A nanobody against a staphylococcal DUF1934 protein

The target is a DUF1934 domain-containing protein from Staphylococcaceae, and the sequence used may be just one domain of it. The binder is a 113-residue nanobody.

Target sequence: MDKKETMYRINQVVDMNGERKRYEQTVTAEVLERKDRYLRYTEQLDDYEIDVVMRVGDDFIKIQRRGIINMNFHFQQGETTDTFYESPAGKHHFRINTIVLDIGEVAIEIRYELYDHNGKLGDYHYKIRKVG

Starting binder: DVQLVESGGGLVQPGGSLRLSCAASESASLLGPVAWYRQGPGEQRELVAVIMSSGSGNYADSVKGRFTISRDNAKNMVYLLMSNLRPEDTAVYYCNRILYGPWGQGTQVTVSS

Computed backbone of the complex, before any changes:
Amino acid sequence: MDKKETMYRINQVVDMNGERKRYEQTVTAEVLERKDRYLRYTEQLDDYEIDVVMRVGDDFIKIQRRGIINMNFHFQQGETTDTFYESPAGKHHFRINTIVLDIGEVAIEIRYELYDHNGKLGDYHYKIRKVG
Amino acid sequence: DVQLVESGGGLVQPGGSLRLSCAASESASLLGPVAWYRQGPGEQRELVAVIMSSGSGNYADSVKGRFTISRDNAKNMVYLLMSNLRPEDTAVYYCNRILYGPWGQGTQVTVSS
């Protein structure tokens, strides 16, 4: 097994209808390097713990988030992708428009917009950087 | 910060009804999707209903047919109408925008004969 634990610094900015919130945290991720790079870690978002599996491909990122609510994100530069919000109340459809997807060896930056059926819900900026 | 305030809880007999309200405390907006959650004694918090921006509501199986989630965008309010209440519906109820912001204090619903 070539898994190892690596520390990452996460910065997130969420802008919803002019309300901006910033999150900053350090996580320890299990990193598995195969054809794609997989990171498994737990985020603290306000009062929630969220289990995350990030799959980093050459030109895409897929993120599974599991907690009270499950979400699967697909980020592809310049594309709008479908995602579903899964809960005991069923599946709910959202769309993600990836504005910036910058995949590096030590840092990843994602800027995206989230939409539902009525339009844009917010702007999101996610940075994850290896510490040390 | 976004602050949502829950109200409308109370003590009710089995078979009774209550309407819970979710209000924004300041300039926060409820224009996006909002969910109601509940946490019973010694239990993990669970999602029971979701309302989308469109007004479309969806429900967990445990409350389907008995609970109705609705919104009034002009008043910046979301509601949960609970009917045919059972003892197992006893919980603190919380509203929140999907995975966003701190939990409020919630509103206690107690269903007891």
């Amino acid at each position: 097994m070539d898994k190892k634990e690596t520390m990452y610094r996460i910065n997130q900015v969420v802008d919803m209808n002019g309300e901006r919130k910033r999150y900053e945290q350090t996580v320890t991720a299990e990193v598995l390097e195969r054809k794609d790079r997989y990171l498994r870690y737990t985020e603290q978002l306000d009062d929630y713990e969220i289990d995350v599996v990030m799959r980093v491909g050459d030109d895409f990122i897929k993120i599974q988030r599991r907690g009270i609510i499950n979400m699967n994100f697909h980020f592809q530069q310049g594309e709008t992708t479908d995602t579903f919000y899964e809960s005991p109340a069923g599946k709910h459809h959202f769309r993600i428009n990836t504005i910036v997807l910058d995949i590096g060896e030590v840092a990843i930056e994602i800027r995206y917009e989230l939409y539902d059926h009525n339009g844009k819900l917010g702007d999101y900026h996610y940075k994850i950087r290896k510490v040390g | 910060d976004v602050q949502l305030v829950e109200s409308g809880g109370g003590l009710v007999q089995p078979g009774g009804s209550l309407r819970l309200s979710c209000a924004a405390s300041e300039s926060a907006s409820l224009l996006g999707p909002v969910a109601w959650y509940r946490q019973g004694p010694g239990e993990q918090r669970e999602l029971v209903a979701v309302i989308m921006s469109s007004g479309s509501g969806n429900y967990a199986d445990s409350v389907k047919g008995r609970f109705t989630i609705s919104r009034d965008n002009a008043k910046n309010m979301v509601y949960l109408l609970m009917s045919n209440l059972r003892p197992e519906d006893t919980a603190v109820y919380y509203c929140n925008r999907i995975l966003y912001g701190p939990w409020g204090q919630g509103t206690q619903v107690t269903v007891s004969s």

The site spans several strands and adjoining loops, mixing aromatic residues such as the target's Tyr48, Tyr85 and Phe94 with acidic ones such as its Glu19 and Asp116. The binder meets it with all three CDR loops and part of its framework. Every structure and binding effect here is computed, not measured. Numbering is sequential along each chain, not by an antibody scheme. Each step makes substitutions in the reference, the best binder so far, which begins as the starting design.

Step 1. How do Leu99→Trp and Tyr100→Asp, both in CDR3, alter the interaction with the target? Result: The predicted interaction is greatly diminished. The binder's Leu99 has no steady contact beforehand, while its Tyr100 rests against the target's Val14. The variant finds no reliable binding mode. A charge beside valine or the bulk of tryptophan could be responsible.

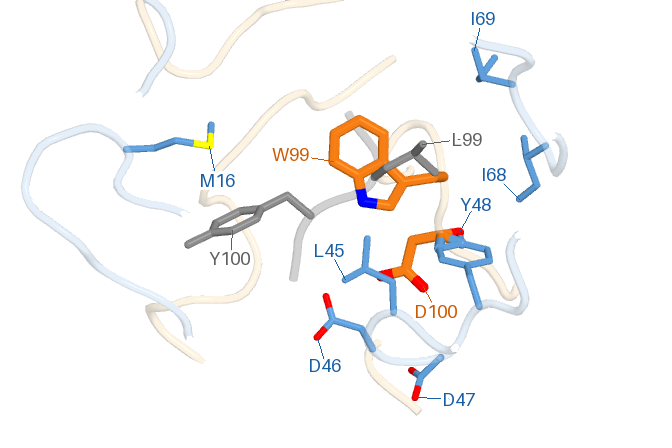
Leu99→Trp and Tyr100→Asp near the target's Met16, Leu45 and Tyr48, with old side chains gray, new ones orange and target residues blue. Only one of the repeated predictions is pictured each time, with dashes for its possible hydrogen bonds; only those that persist from model to model count as bonds in the text.

Step 2. Do Ser29→Pro in CDR1 and Tyr100→Thr compromise recognition? Result: Yes, predicted recognition is severely compromised, and the binder's placement becomes uncertain. Ser29 only grazes the target's Asn17 and Glu19, but proline restricts the backbone, and threonine offers the target's Val14 less surface than tyrosine. Either could matter.

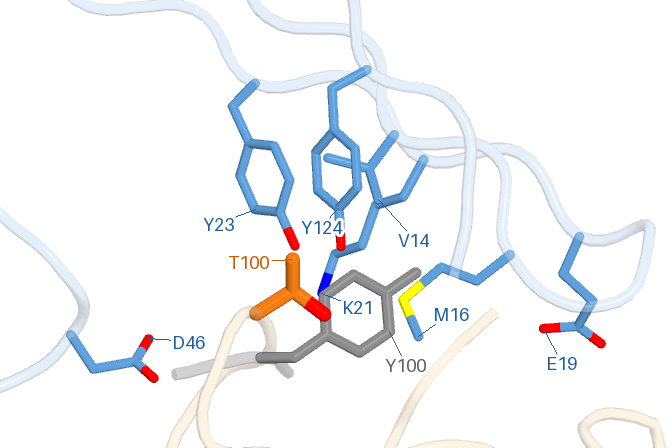
Tyr100→Thr with the target's Val14, Met16 and Tyr23.

Step 3. What change in predicted affinity follows from Ser27→Gly in CDR1 and Ser54→Gly in CDR2? Result: Predicted affinity rises, and this variant becomes the reference. The two positions merely brush the target's Glu19 and Asn118, before and after, so their contacts do not explain the gain. Glycine may let the loops settle differently: the binder's Tyr37 gains a hydrogen bond to the target's Tyr85 and its Leu47 packs on that ring, while its Ser53 loses a backbone bond to the target's Asn118.

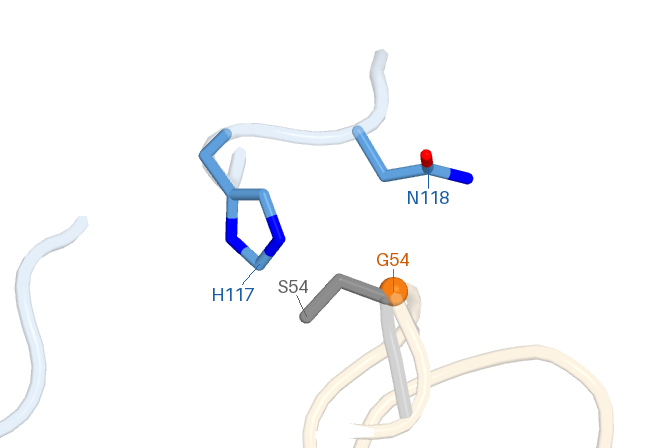
Ser54→Gly beside the target's His117 and Asn118.

Step 4. Could Val50→Arg and Tyr59→Leu in CDR2, with Gly101→Asp in CDR3, weaken the interaction? Result: Yes, they are expected to weaken it greatly, and no convincing complex forms. Val50 packs against the target's His92, where a long, charged arginine may not fit. Tyr59 and Gly101 make only glancing contacts, but aspartate at 101 could be repelled by the target's nearby Asp46.

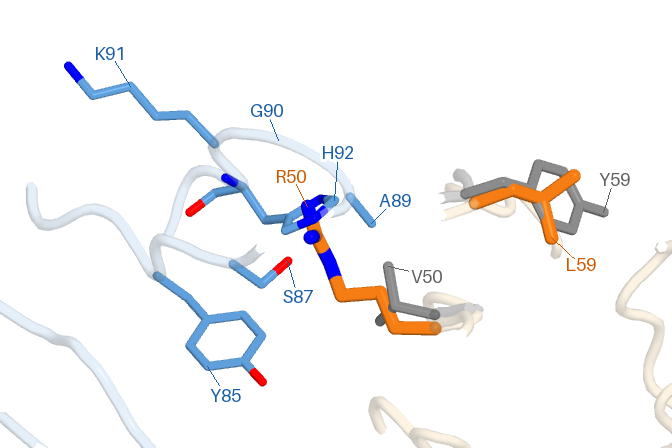
Val50→Arg and Tyr59→Leu, laid onto the reference's pose near the target's Tyr85, Ala89 and His92.

Step 5. How do Pro33→Lys in CDR1, Gly54→Ala and Tyr100→Val alter the interaction? Result: The modelled interaction is sharply diminished, with no dependable pose. Pro33 lies against the target's Phe94 and Leu121, a nonpolar patch ill suited to lysine. In this reference, Tyr100 hydrogen-bonds to the target's Gln12 and Arg65, which a valine side chain cannot do. Gly54 hardly makes contact, but the three effects cannot be separated.

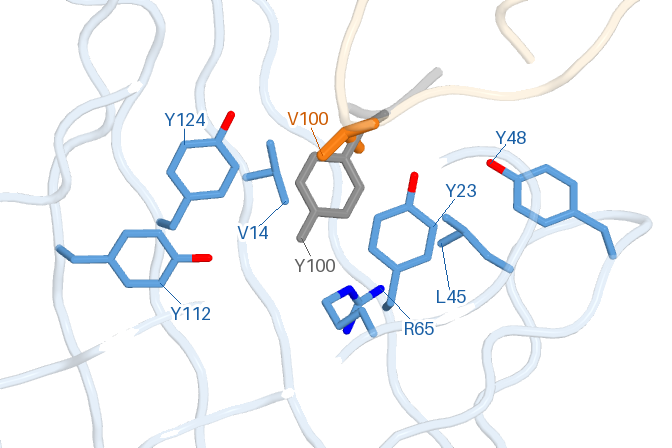
Tyr100→Val among the target's Val14, Arg65 and Tyr124.

Step 6. Do Ser53→Thr in CDR2 and Leu99→Ile compromise recognition? Result: No, predicted recognition is essentially unaffected, and the reference stays. Threonine retains a hydroxyl and the hydrogen bond to the target's Asp116. Leu99 now contacts the target's Met71 and Leu114, and isoleucine adds Phe94 to these. Elsewhere, the binder loses packing on the target's Pro88 and Ala89, which may offset the gains.

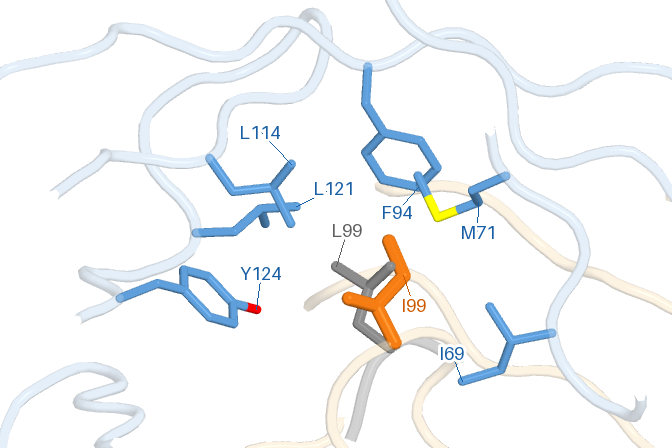
Leu99→Ile with the target's Met71, Phe94 and Leu114.

Step 7. What happens to predicted affinity with Ser53→Ala and Tyr100→Ser? Result: Predicted affinity falls steeply. Alanine lacks a hydroxyl, so the bond to the target's Asp116 disappears, although a backbone bond to its Asn118 forms. Serine at 100 only skims the target's Met16, giving up tyrosine's hydrogen bonds and its packing on Gln12, Val14 and Tyr124. Both losses plausibly contribute.

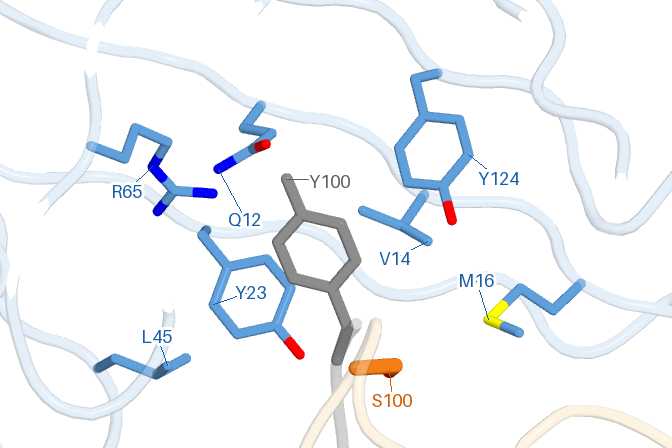
Tyr100→Ser with the target's Gln12, Val14, Met16 and Arg65.

Step 8. Could Ser53→Tyr and Asn58→Val, both in CDR2, weaken the interaction? Result: Yes, a large weakening is predicted, and the binder has no credible placement. Tyrosine carries its hydroxyl much farther out than serine, perhaps overshooting the target's Asp116. Valine also replaces the amide that lies against the target's Ala89 and His92 with a branched, nonpolar group.

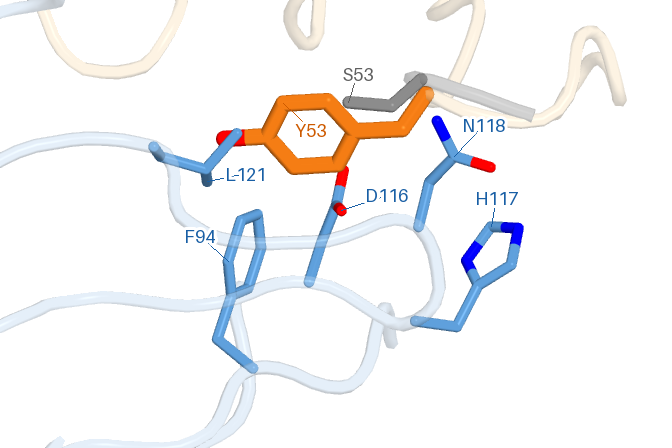
Ser53→Tyr, laid onto the reference's pose near the target's Asp116, His117 and Asn118.

Step 9. How do Gly54→Tyr and Tyr100→Leu alter the interaction? Result: They leave the predicted interaction about the same, and neither is kept. Unlike glycine, Tyr54 lies along the target's Asp116, His117 and Asn118, hydrogen-bonding to the histidine. Leu100 gives up the bonds to the target's Gln12 and Arg65 but packs on its Val14 and Met16, with a backbone bond to its Tyr23. Tyrosine at 100 is thus replaceable here, though Tyr54 may be compensating.

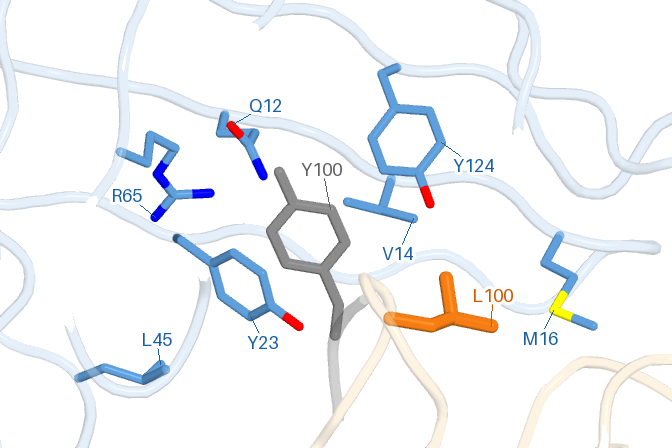
Tyr100→Leu with the target's Val14, Met16 and Tyr23.

Step 10. Do Asn58→Pro, Tyr100→Trp and Gly101→Thr compromise recognition? Result: Yes, computed recognition is badly compromised, and no trustworthy pose emerges. Proline could distort the backbone facing the target's Ala89 and His92. Tryptophan may be too large for tyrosine's place by the target's Val14, and threonine removes glycine's flexibility near its Asp46. Which matters most is unresolved.

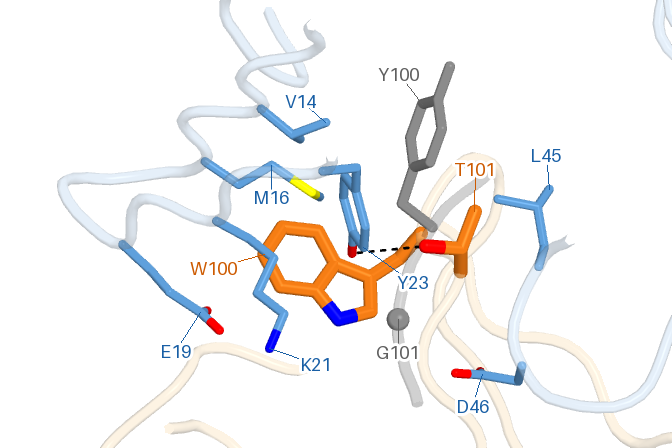
Tyr100→Trp and Gly101→Thr near the target's Val14, Tyr23 and Asp46.

Step 11. What change in predicted affinity results from Ser53→Asp, Tyr59→Thr and, in CDR3, Pro102→Leu? Result: Predicted affinity falls. Asp53 hydrogen-bonds to the target's Asn118 but puts a negative charge beside its Asp116, serine's former partner, which is a likely penalty. Position 59 remains peripheral, and Leu102 gains packing on the target's Lys21. The framework's new contacts with the target's Tyr85 from step 3 also vanish.

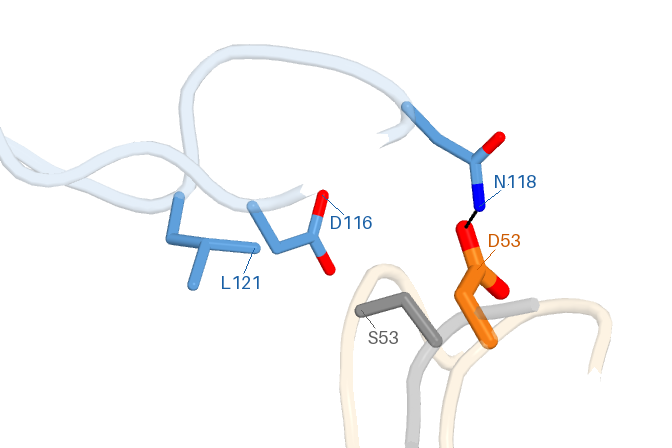
Ser53→Asp beside the target's Asp116 and Asn118.

Step 12. Could Gly32→Arg in CDR1 and Ile98→Val in CDR3 weaken the interaction? Result: Unlikely; the predicted strength stays similar, and the reference is unchanged. Where glycine scarcely reaches the target's Leu121, arginine packs on it and on Met16, and bonds to the Leu121 backbone. Valine keeps isoleucine's contact with the target's Tyr85. Added contacts need not bring a net gain.

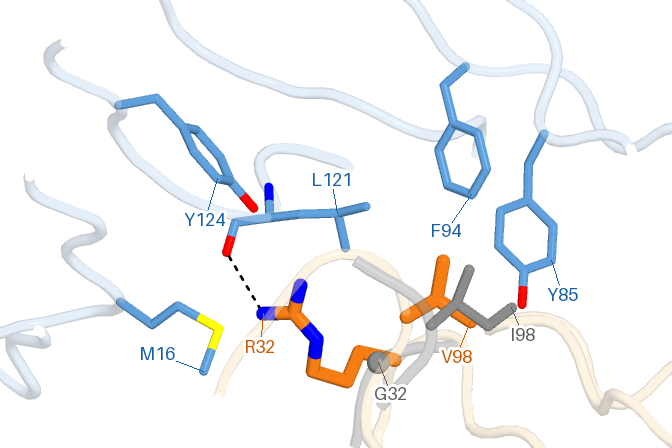
Gly32→Arg and Ile98→Val with the target's Met16, Tyr85 and Leu121.

Step 13. How do Ala28→Arg and Pro33→Asn, both in CDR1, alter the interaction? Result: The predicted interaction is much diminished. Ala28 sits at the fringe, by the target's Glu19, where arginine might seem welcome. Yet the variant cannot be placed with confidence, perhaps because polar asparagine replaces the proline ring against the target's Phe94 and Leu121.

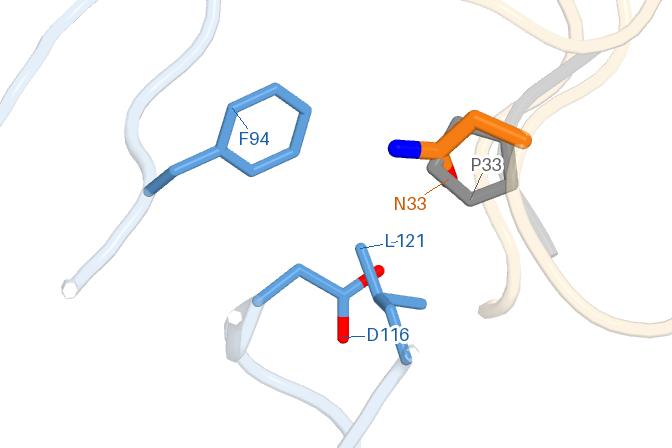
Pro33→Asn near the target's Phe94 and Leu121.

Step 14. Do Pro33→Asn and Gly54→Ser compromise recognition? Result: Yes, predicted recognition is severely compromised, with no reliable pose. Serine at 54, near the target's Asn118, simply restores the starting residue, which is compatible with a modelled complex. Suspicion therefore falls on losing Pro33, which probably both shapes CDR1 and covers the target's Phe94 and Leu121.

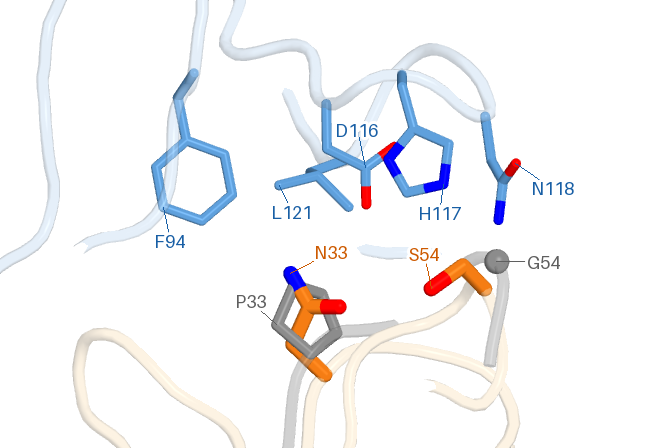
Pro33→Asn and Gly54→Ser with the target's Phe94, Asn118 and Leu121.

Step 15. What happens to predicted affinity with Ser53→Lys and, in CDR3, Arg97→Leu and Pro102→Tyr? Result: Predicted affinity drops sharply, and the binding mode becomes uncertain. Leucine cannot reproduce Arg97's salt bridge to the target's Glu19. Lysine complements the charge of the target's Asp116 but may be too long for serine's place. Pro102 has little contact, though replacing it could reshape the loop.

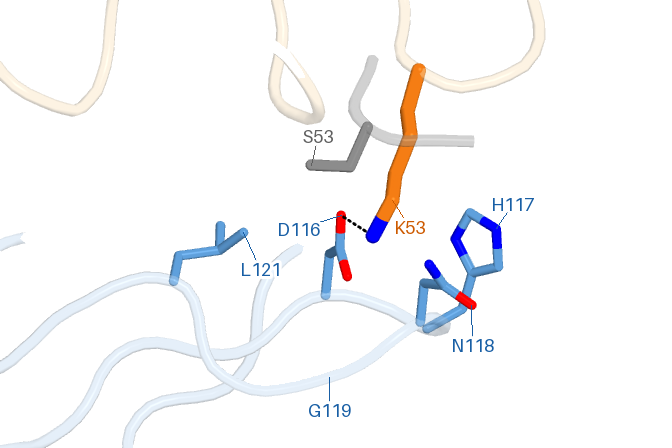
Ser53→Lys near the target's Asp116, Asn118 and Leu121.

Step 16. Could Ser29→Asn, Tyr59→Phe and Ile98→Leu weaken the interaction? Result: Unlikely; they are predicted to strengthen it, and the variant becomes the reference. Serine only brushes the target's Glu19, whereas Asn29 bonds to the backbone of its Met16 and, through its own backbone, to Glu19. Leu98 extends isoleucine's packing on the target's Tyr85 to Phe94, while Phe59 stays peripheral. These gains may outweigh the lost bond from the binder's Tyr37 to the target's Tyr85.

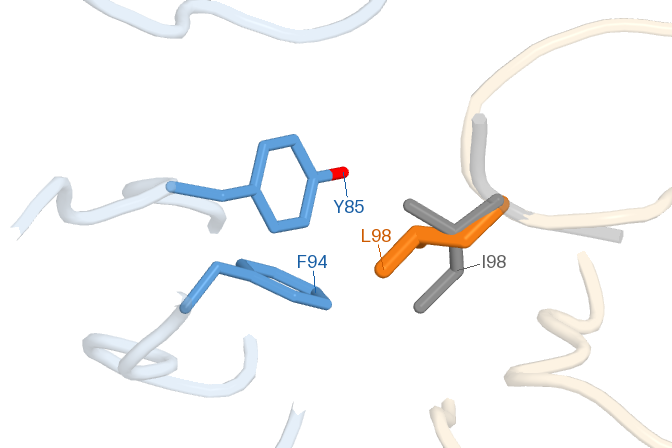
Ile98→Leu with the target's Tyr85 and Phe94.

Step 17. How do Leu98→Lys and Tyr100→Val alter the interaction? Result: The computed interaction is greatly diminished, leaving no convincing complex. Lysine brings a charge where leucine meets the target's Tyr85 and Phe94. Valine shortens a side chain that, in this reference, packs on the target's Val14, Met16 and Leu45. Both probably erode nonpolar packing.

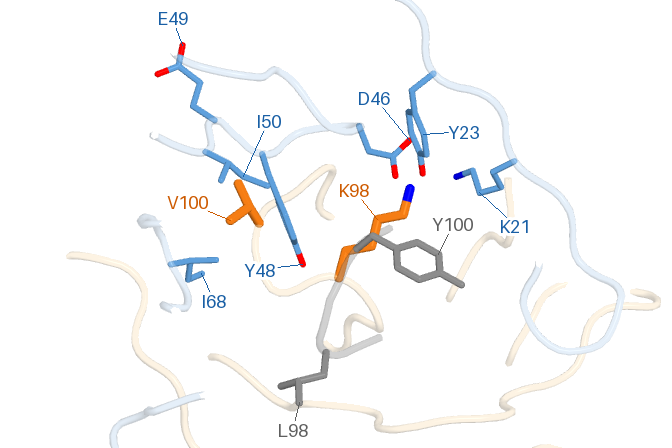
Tyr100→Val and Leu98→Lys, laid onto the reference's pose near the target's Tyr23, Asp46 and Tyr48.

Step 18. Do Leu99→Phe and Pro102→Ser compromise recognition? Result: No, predicted recognition improves, and this variant becomes the reference. Leucine here contacts only the target's Met71, whereas phenylalanine also reaches its Met16, Phe94 and Leu114, apparently filling a hydrophobic pocket. Ser102 makes little contact but may loosen CDR3, whose Asn96 and Arg97 now engage the target's Tyr48. Neither substitution is tested alone.

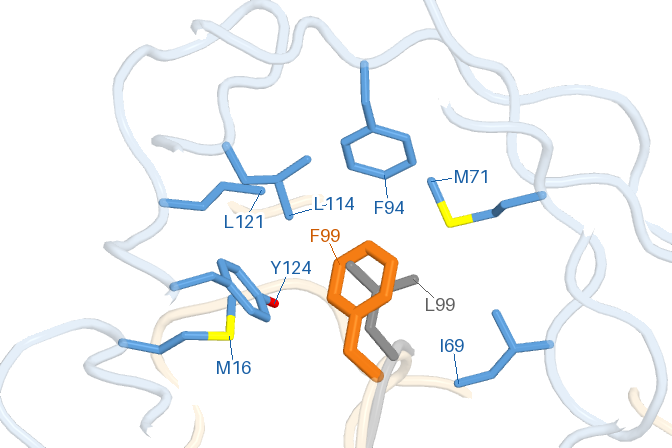
Leu99→Phe among the target's Met16, Met71, Phe94 and Leu114.

The best design overall is that of step 18, with a confidently modelled interface and predicted binding far better than at the start. It carries Ser27→Gly, Ser29→Asn, Ser54→Gly, Tyr59→Phe, Ile98→Leu, Leu99→Phe and Pro102→Ser.

Final binder: DVQLVESGGGLVQPGGSLRLSCAASEGANLLGPVAWYRQGPGEQRELVAVIMSGGSGNFADSVKGRFTISRDNAKNMVYLLMSNLRPEDTAVYYCNRLFYGSWGQGTQVTVSS

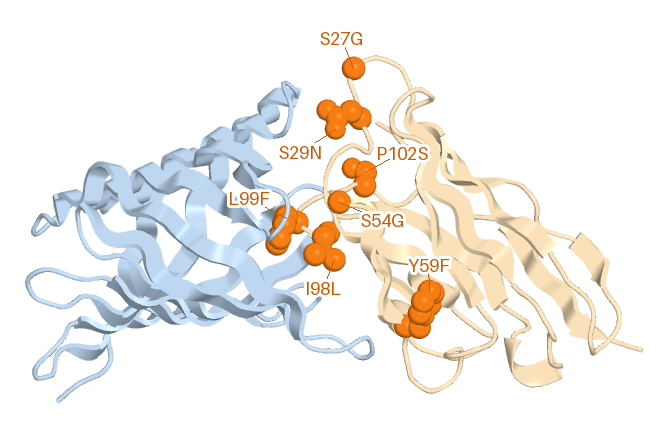
The final complex, with the target pale blue, the binder pale orange and side chains that differ from the start as orange spheres.

What, then, does this target want? Because the substitutions come in groups, each preference is an inference. The predictions favor a nonpolar core around the target's Phe94, supplied by the binder's Pro33, Met52, Leu98 and Phe99. At binder position 100 they favor tyrosine, with leucine tolerated in one pairing, and its partners shift between models, ending at the target's Met16 and Lys21.

Around that core, they favor a small hydroxyl side chain at 53 for the target's Asp116, arginine at 97 for its Glu19, and asparagine at 29 for the backbone around its Asn17. The binder's Val50 and Asn58 stay against the target's His92, and its Gly101 bonds to the target's Asp46 and Asp47. Framework residues Tyr37, Leu47 and Trp103 complete the interface, resting on the target's Tyr48, Ile68 and Pro88.

The predictions argue against polar or charged replacements for the binder's Pro33 or Leu98, small side chains at 100, and acidic or long ones at 53. Tryptophan at 99 or 100 appears only in variants predicted to bind far worse, so bulk seems useful only where it fits.